The target is a DinB-like domain-containing protein from the bacterial family Paenibacillaceae, and the sequence used here may be just one domain of it.

Target sequence: MSSIVEFEKLLYEIPKVINRIEDHEFMNKVSANKWSKQEILGHLCDSAVNNHSRFVRIILTDEPVSIDGYKQNEWIRIHDYQNNYSKSDLLALWIQLNKQILNVLRNASELDFNKQCILSDKRRVTLRWLFDDYLSHMLHHIKQIES

Starting binder, a 72-residue minibinder: MTEVERDKQILAEAVAEVNVSPELAARLYEELGEEIAAGWRPDVSPKSGGSKKEYFKIRAEVIAKRLLEEAR

The predicted pose of the binder on its target:
């Protein structure tokens, strides 16, 4: 799958982007109303955890799987990524979570990528659609980290 | 104008910035426009500081790369 090749490339390139940002800038919390770069990376770990579960569940069954959203701000609050993690430890976690996803998707068949799920807004979409959405969301937040 | 119409206008601006053929740009606009009309909303949060236009552009680029790879 072409998206898998792009994902693998991103797992190689994104750590370089993050490592080039000084720790004081990465940890800088400008206001309570805006995530720091550290919190954005934490959110990407939360996205990886939730989407790993979704991808596995879709592959496991032929019936469309219902997908729930999650409370993103509460997940950041509960984990307290700002205060409980170093940048290097959080990046290592992000890498391993996404390597796990990569392995799942590399093993998936073309038939698996056509399996469907039901979003919270009731739309039916495929695993392929959900993976494109996962990458789009990741890249959006990497852009925020780079800015 | 409606929120769907406003979002499609932003989508048109975003797709115009994607470096692809006019035919692929038209396909991206149509496909993502149908998603917006069906209720898809980009996950942009005031807390992250993201913009809707940038999200649309990134999504268009992800889809474009997949479609171009599949055509080879």
């Amino acid at each position: 799958m072409s998206s898998i090749v792009e994902f693998e490339k991103l797992l190689y390139e994104i750590p370089k982007v993050i490592n080039r940002i000084e720790d004081h800038e990465f940890m800088n919390k400008v206001s309570a109303n805006k995530w720091s770069k550290q919190e954005i990376l934490g959110h990407l770990c939360d996205s990886a955890v939730n989407n790993h579960s979704r991808f596995v569940r879709i592959i496991l069954t032929d019936e469309p799987v219902s997908i729930d959203g999650y409370k993103q701000n509460e997940w950041i609050r509960i984990h307290d990524y700002q205060n409980n993690y170093s940048k290097s430890d959080l990046l290592a976690l992000w890498i391993q979570l996404n390597k796990q996803i990569l392995n799942v998707l590399r093993n998936a068949s073309e038939l698996d990528f056509n399996k469907q799920c039901i979003l919270s807004d009731k739309r039916r979409v495929t695993l392929r659609w959900l993976f494109d959405d996962y990458l789009s969301h990741m890249l959006h937040h990497i852009k925020q980290i780079e800015s | 104008m409606t929120e769907v119409e406003r979002d499609k206008q932003i989508l048109a601006e975003a797709v115009a910035e994607v470096n692809v053929s006019p035919e692929l740009a038209a396909r991206l606009y149509e496909e993502l426009g149908e998603e917006i009309a069906a209720g898809w909303r980009p996950d942009v949060s005031p807390k992250s500081g993201g913009s809707k236009k940038e999200y649309f552009k990134i999504r268009a680029e992800v889809i474009a790369k997949r479609l171009l790879e599949e055509a080879r």

The site is mostly helical. It runs along the target's helix from Arg128 to Gln144, a surface mixing aspartates, histidines and leucines, and takes in the N-terminus, Arg123, Gln72, Asn73 and a loop carrying Trp35. The binder meets it with its second helix, its third helix and the long loop between them. All structures and outcomes described here are model predictions, and none has been tested by experiment. Each step makes one or two substitutions in the best design so far and is compared with it.

We begin with E35S. Glu35, in the binder's second helix, lies against the target's Trp129 and hydrogen-bonds to it. The model estimates that the substitution diminishes binding. Serine only grazes Trp129 and Arg123, and the binder's Asp43 loses contact with the target's His137. Serine can form hydrogen bonds, but it is probably too short to make this one. Glu35 stays.

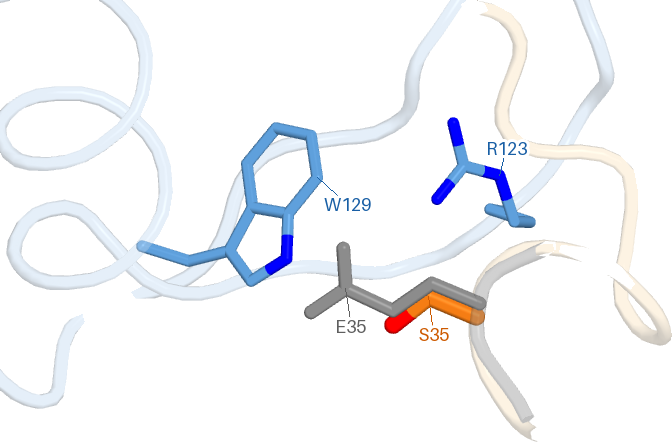
E35S near the target's Arg123 and Trp129, with the old side chain in gray, the new one in orange and target residues in blue. Dashes in these pictures mark polar contacts in a single prediction; the description keeps to bonds found in a majority of the models.

Next is R66A, in the third helix. The binder's Arg66 forms a salt bridge with the target's Asp132, makes a backbone hydrogen bond with Ser2 and rests against Arg128 despite their like charges. The variant is predicted to be strongly affinity-lowering. The model cannot place it reliably, so it has no contacts to inspect. Losing the salt bridge and the long side chain likely outweighs any relief from repulsion, and arginine is retained.

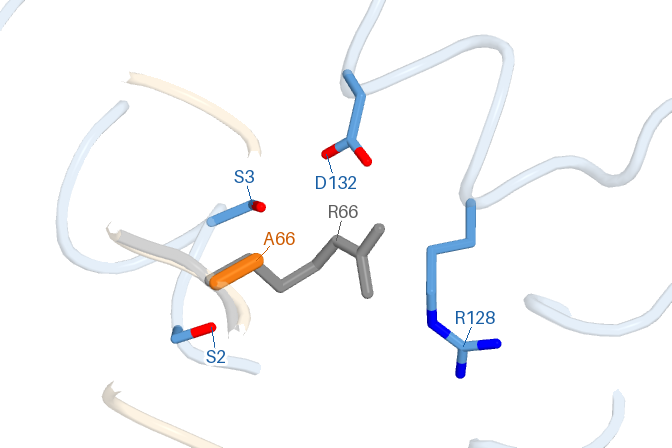
R66A laid onto the earlier design's pose, with the target's Ser2, Ser3, Arg128 and Asp132.

A38D and K47G come together. The binder's Ala38 sits against the target's Arg123, while Lys47, in the loop, contacts Trp35 and Asn73 and hydrogen-bonds to Trp35 backbone to backbone. In the model, the pair makes the binder far less sticky, leaving no dependable pose. Glycine may loosen the loop, or aspartate may fit poorly despite the nearby arginine. The effects cannot be separated, and both substitutions are dropped.

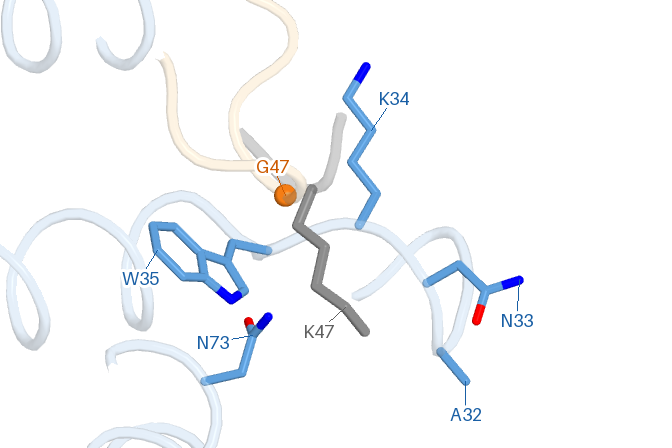
K47G beside the target's Ala32, Asn33, Lys34, Trp35 and Asn73.

The next step combines S51T and I63E. Both binder residues are peripheral, with Ser51 brushing the target's His140 and Ile63 brushing Asp132. Binding is expected to decrease sharply, and the binding mode becomes uncertain. Such faint contacts do not explain this, although glutamate could repel Asp132 or disturb the binder's own packing. Neither substitution is kept.

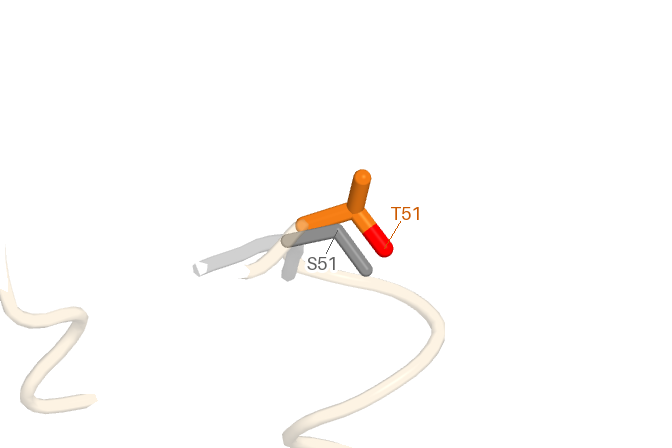
S51T laid onto the earlier design's pose, with no target residue close enough to be drawn.

E35Q with P46L revisits the binder's hydrogen bond to the target's Trp129 and replaces a loop proline that just reaches Asn33. Predicted binding drops steeply, and no convincing complex emerges. Glutamine keeps the length of glutamate without its charge, while leucine frees a backbone that proline restrains. Either could matter, and the pair is set aside.

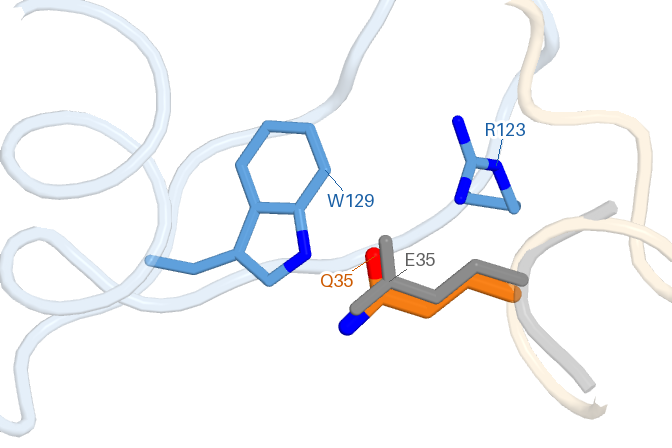
E35Q with the target's Arg123 and Trp129.

W40D replaces the binder's Trp40, a loop residue that lies against the target's Arg123 and Trp129. The computed verdict is a large loss, with no trustworthy pose. An indole ring offers a broad face to both arginine and aromatic neighbors, which a small carboxylate presumably cannot supply. The tryptophan remains.

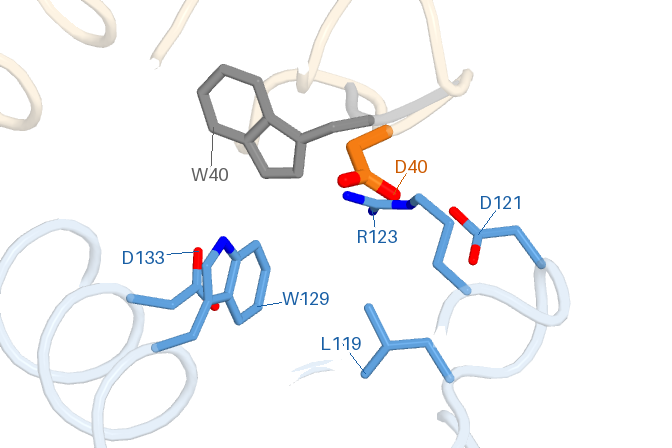
W40D laid onto the earlier design's pose, among the target's Leu119, Asp121, Arg123, Trp129 and Asp133.

Now consider R59H. Arg59, in the binder's third helix, contacts the target's Trp129 and Ser136 and forms a salt bridge with Asp133. The model estimates that the substitution boosts binding greatly. His59 settles against Asp132 and Ser136 and hydrogen-bonds to the serine. The binder's Tyr55 gains a hydrogen bond to Asp133 and contact with Ser136, and its Glu54 reaches Lys143. The compact ring probably lets the helices fit together better, with tyrosine taking over as the partner of Asp133. A salt bridge can thus be worth giving up, and this becomes the best design so far.

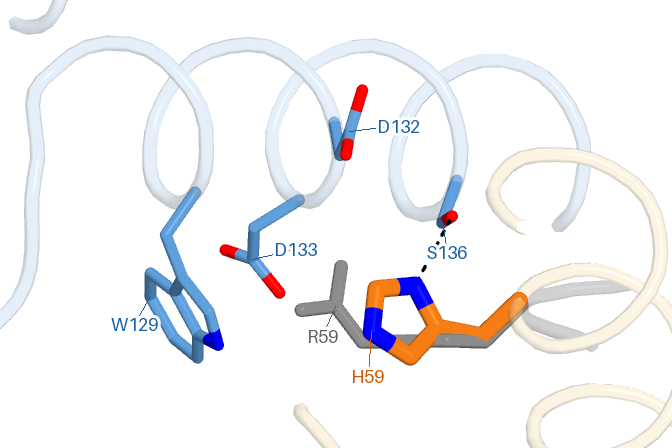
R59H with the target's Trp129, Asp132, Asp133 and Ser136.

V44L lengthens a binder loop residue that rests on the target's His140. The variant is predicted to be severely affinity-lowering, and its position on the target is unresolved. Both side chains are hydrophobic, so shape is the likely issue: leucine may crowd the histidine or favor a different loop conformation. Valine is kept.

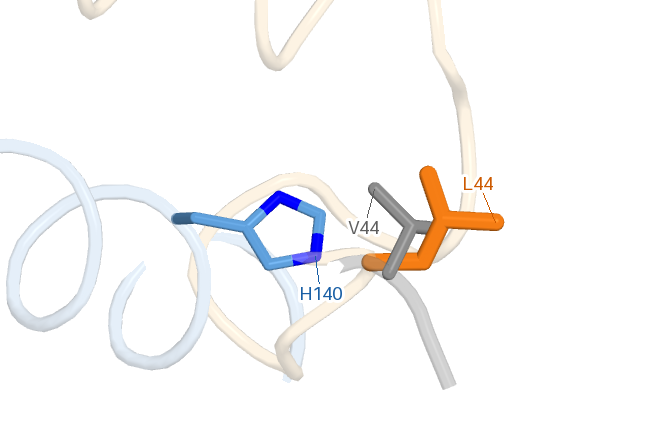
V44L laid onto the earlier design's pose, next to the target's His140.

G49L adds a side chain to the binder's loop where Gly49 skims the target's Lys34 and Gln144. The modelled binder becomes much less sticky. Leu49 makes only glancing contact with His140 and Gln144. The binder's Lys47 picks up Asn33 and its Val62 picks up Ser136, but the backbone hydrogen bonds from Pro46 to the target's Lys34 and from Lys47 to Trp35 vanish, as does the bond from Tyr55 to Asp133. Leucine seems to distort a loop that suits glycine, and it is discarded.

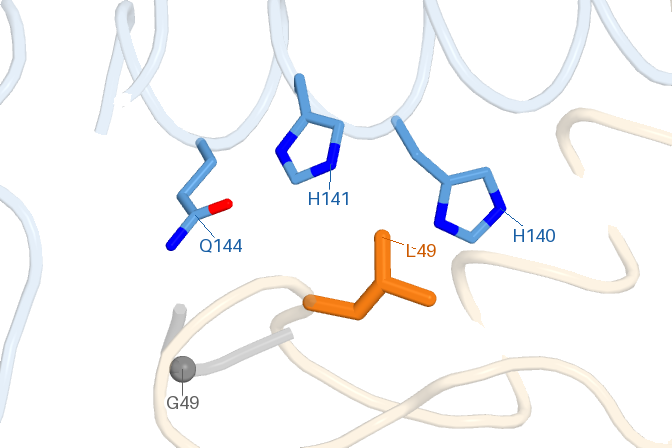
G49L with the target's His140, His141 and Gln144, the old binder laid onto the new pose.

K47A and E54D shorten two binder side chains. Lys47 touches the target's Trp35 and Asn73, while Glu54 touches Lys143 and hydrogen-bonds to Gln144. Binding is expected to decrease relative to the best design so far. Ala47 retains the contact and backbone bond with Trp35 but misses Asn73, and the binder's Pro46 loses its bond to Lys34. Asp54 trades the Gln144 bond for a salt bridge with Lys143. This step alone cannot say which substitution is responsible, and the pair is not adopted.

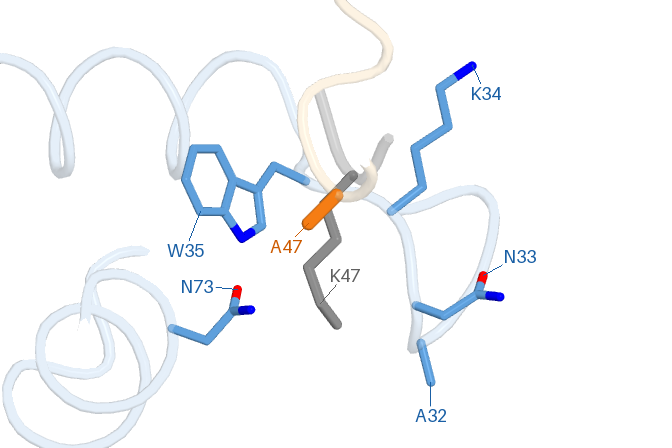
K47A, made together with E54D, beside the target's Ala32, Asn33, Lys34, Trp35 and Asn73.

S48A removes the hydroxyl from a binder loop residue lying against the target's Trp35. Binding rises, according to the model. Ala48 touches Ile40 as well as Trp35, the binder's Ser45 joins it against Trp35, and Val62 gains contact with Ser136. A methyl group plausibly suits this nonpolar patch better than a hydroxyl that must shed water to enter it. S48A is carried forward alongside R59H.

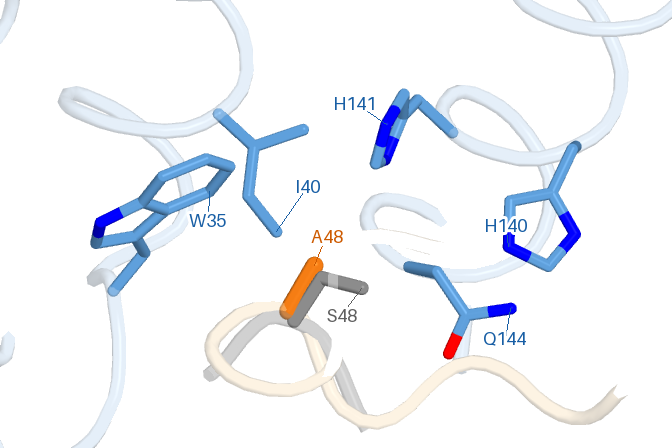
S48A among the target's Trp35, Ile40, His140, His141 and Gln144.

K47A now appears alone, again trimming the binder's lysine that contacts the target's Trp35 and Asn73. The predicted verdict is a loss. The backbone bond and contact with Trp35 survive, but the Asn73 contact goes, along with the hydrogen bond from the binder's Glu54 to Gln144. The reach of lysine appears useful, which also fits the earlier pairs containing alanine or glycine here. Lys47 stays.

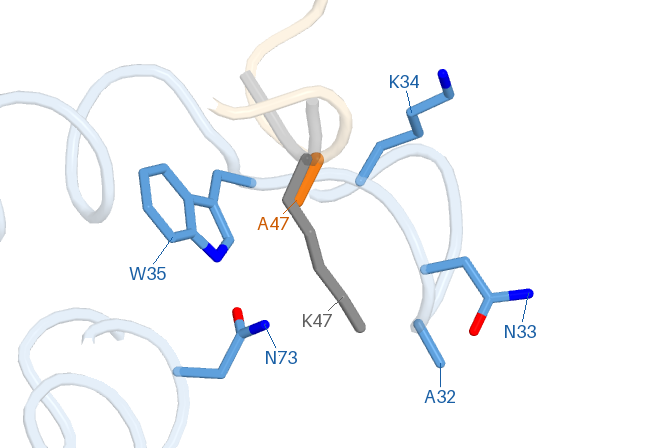
K47A on its own, with the target's Ala32, Asn33, Lys34, Trp35 and Asn73.

R41D reverses the charge of a binder loop residue that has no consistent contact with the target. The model estimates greatly diminished binding and cannot settle on a pose. Interface contacts offer no explanation. Arg41 might support the loop's shape, or extra negative charge might be unwelcome near the binder's Asp43. The substitution is rejected.

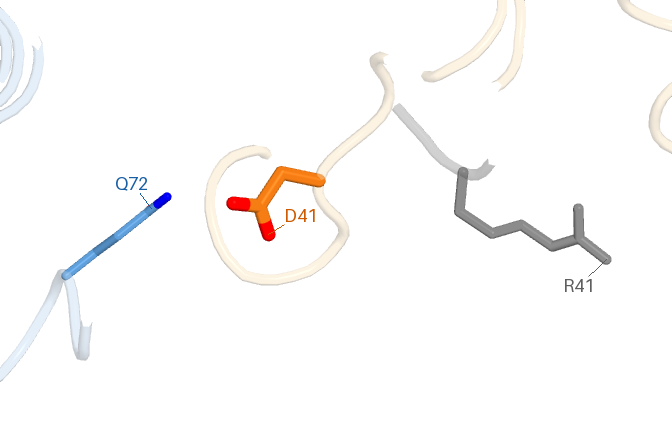
R41D laid onto the earlier design's pose, near the target's Gln72.

P46S is paired with H59Q. The binder's Pro46 lightly touches the target's Lys34, and His59 contacts Asp132 and hydrogen-bonds to Ser136. This variant is predicted to be strongly affinity-lowering, with no reliable placement. Glutamine may be a poor stand-in for the histidine ring, and serine may relax the loop. Both variants lacking Pro46 fare badly, but each carries a second substitution, so the proline's role remains unproven. Neither change is kept.

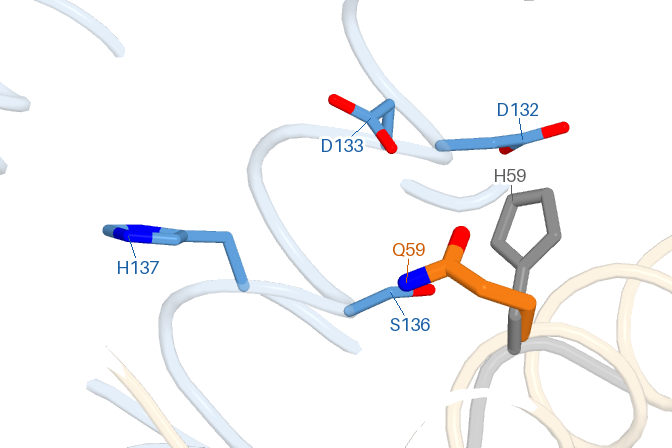
H59Q laid onto the earlier design's pose, with the target's Asp132, Asp133, Ser136 and His137.

D43L replaces the binder's loop aspartate that hydrogen-bonds to the target's Gln72. By prediction, it renders the binder far less sticky, and the complex is poorly defined. Leucine has a similar branched shape but no side-chain hydrogen-bond acceptor, which suggests that this spot needs polarity. Asp43 is retained.

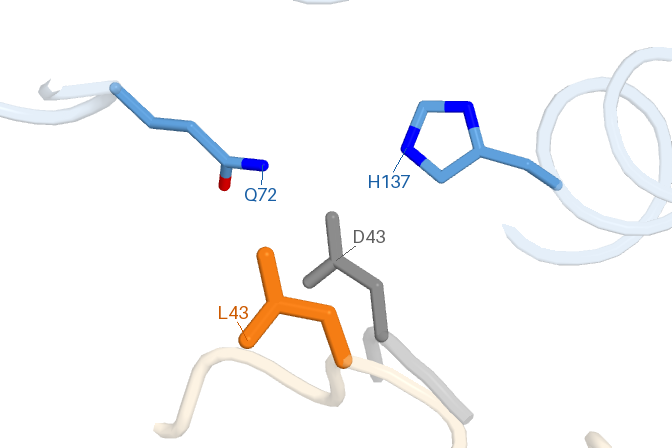
D43L with the target's Gln72 and His137.

V62M alters the binder's third helix where Val62 sits against the target's Asp132 and Ser136. Binding is expected to decrease substantially. Met62 touches Asp132 and Leu135, and the binder's Ile58 reaches Lys143. However, Glu35 loses its packing against the target's Trp129, Arg66 its packing against Asp132, and Glu54 its hydrogen bond to Gln144. Losses so widely spread suggest that the longer side chain shifts the whole binder, and valine stays.

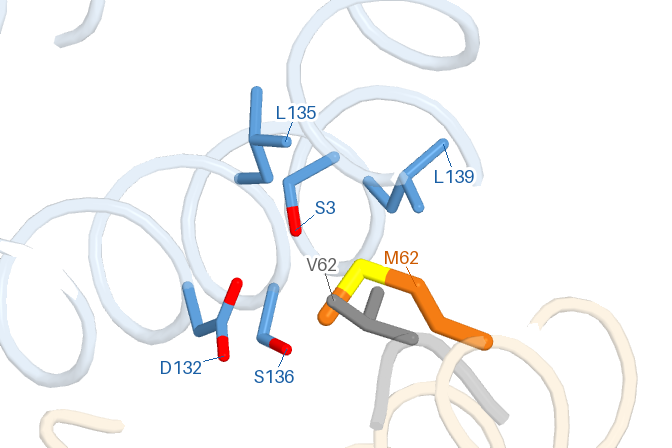
V62M among the target's Ser3, Asp132, Leu135, Ser136 and Leu139.

E69K reverses a charge near the binder's C-terminus, where Glu69 only brushes the target's Met1. Predicted binding holds about steady. Lys69 rests against Ser2, while the binder's Glu54 loses its bond to Gln144. This edge of the interface seems to tolerate either charge, and with no clear gain the substitution is not taken up.

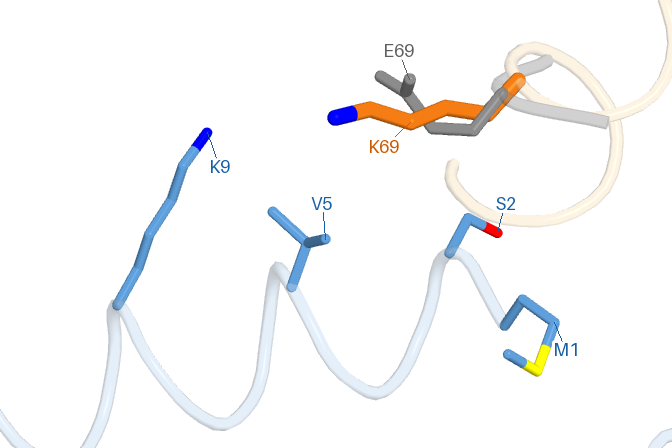
E69K near the target's Met1, Ser2, Val5 and Lys9.

A38S is combined with E54D. The binder's Ala38 now just grazes the target's Arg123, and Glu54 contacts Lys143 while hydrogen-bonding to His140 and Gln144. The computed verdict is a gain. Ser38 remains marginal to Arg123, whereas Asp54 exchanges those hydrogen bonds for a salt bridge with Lys143. The shorter acid may meet the lysine at a better angle. That bridge also forms in the earlier pair with K47A, whose predicted loss could be due to the alanine. Since neither A38S nor E54D is tried alone, the credit belongs to the pair, and both are carried forward.

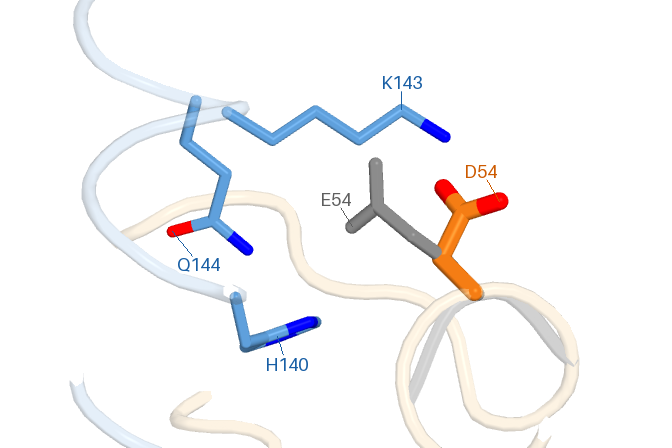
E54D with the target's His140, Lys143 and Gln144.

S45N enlarges a binder loop serine that lies against the target's Trp35 and hydrogen-bonds to Gln72 and His141. The model estimates that it diminishes binding severely, and no credible pose is found. Asparagine is also polar, but its amide probably cannot fit where the small hydroxyl reaches both partners. Ser45 is kept.

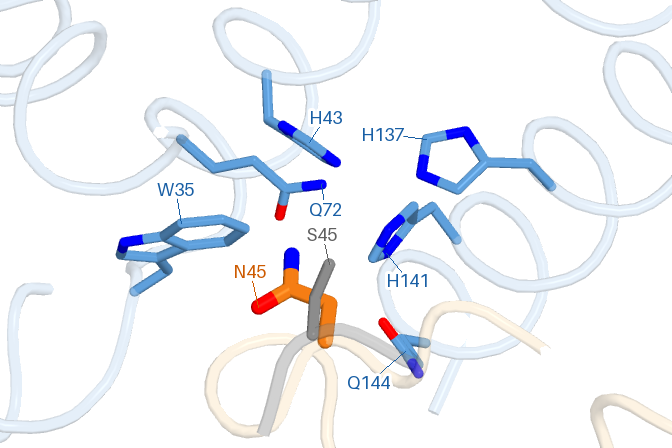
S45N laid onto the earlier design's pose, among the target's Trp35, His43, Gln72, His137, His141 and Gln144.

The best design overall carries A38S, S48A, E54D and R59H. It is predicted to bind far better than the starting binder, and its interface is modelled with confidence.

Final sequence: MTEVERDKQILAEAVAEVNVSPELAARLYEELGEEIASGWRPDVSPKAGGSKKDYFKIHAEVIAKRLLEEAR

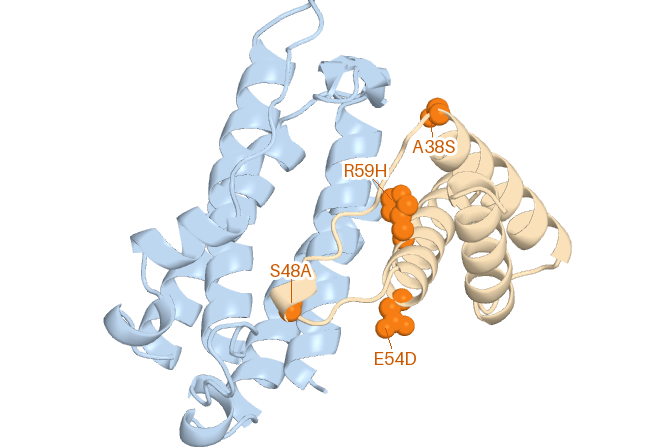
The whole final complex, with the target in pale blue, the binder in pale orange and side chains that differ from the start as orange spheres.

Against this target, the predictions favor a binder whose third helix fits closely along the target's helix. They prefer histidine at binder position 59 to hydrogen-bond with Ser136, compact valine at 62, and arginine at 66 to pair with Asp132. Aspartate at 54, facing Lys143, is favored in company with serine at 38. The binder's Tyr55 and Ile58 cover the target's Ser136 and His140, and its Lys65 pairs with Glu6, though none of these three is varied. Around the target's Trp129, the model favors glutamate at binder position 35 for hydrogen bonding and a broad aromatic ring at 40.

In the binder's loop, the predictions favor small residues with well-matched chemistry: Asp43 and Ser45 for hydrogen bonds to the target's Gln72, Val44 against His140, Ala48 against Trp35 and Ile40, and glycine at 49. Lys47 supplies a backbone bond to the target's Trp35 and a side chain long enough to reach Asn73. The changes to avoid, by these predictions, are added bulk at binder positions 44, 45, 49 and 62, truncation at 35, 40, 47 and 66, a hydrophobic residue at 43, and aspartate at 41, even though that position makes no lasting contact. Position 69, at the rim, appears to accept either charge.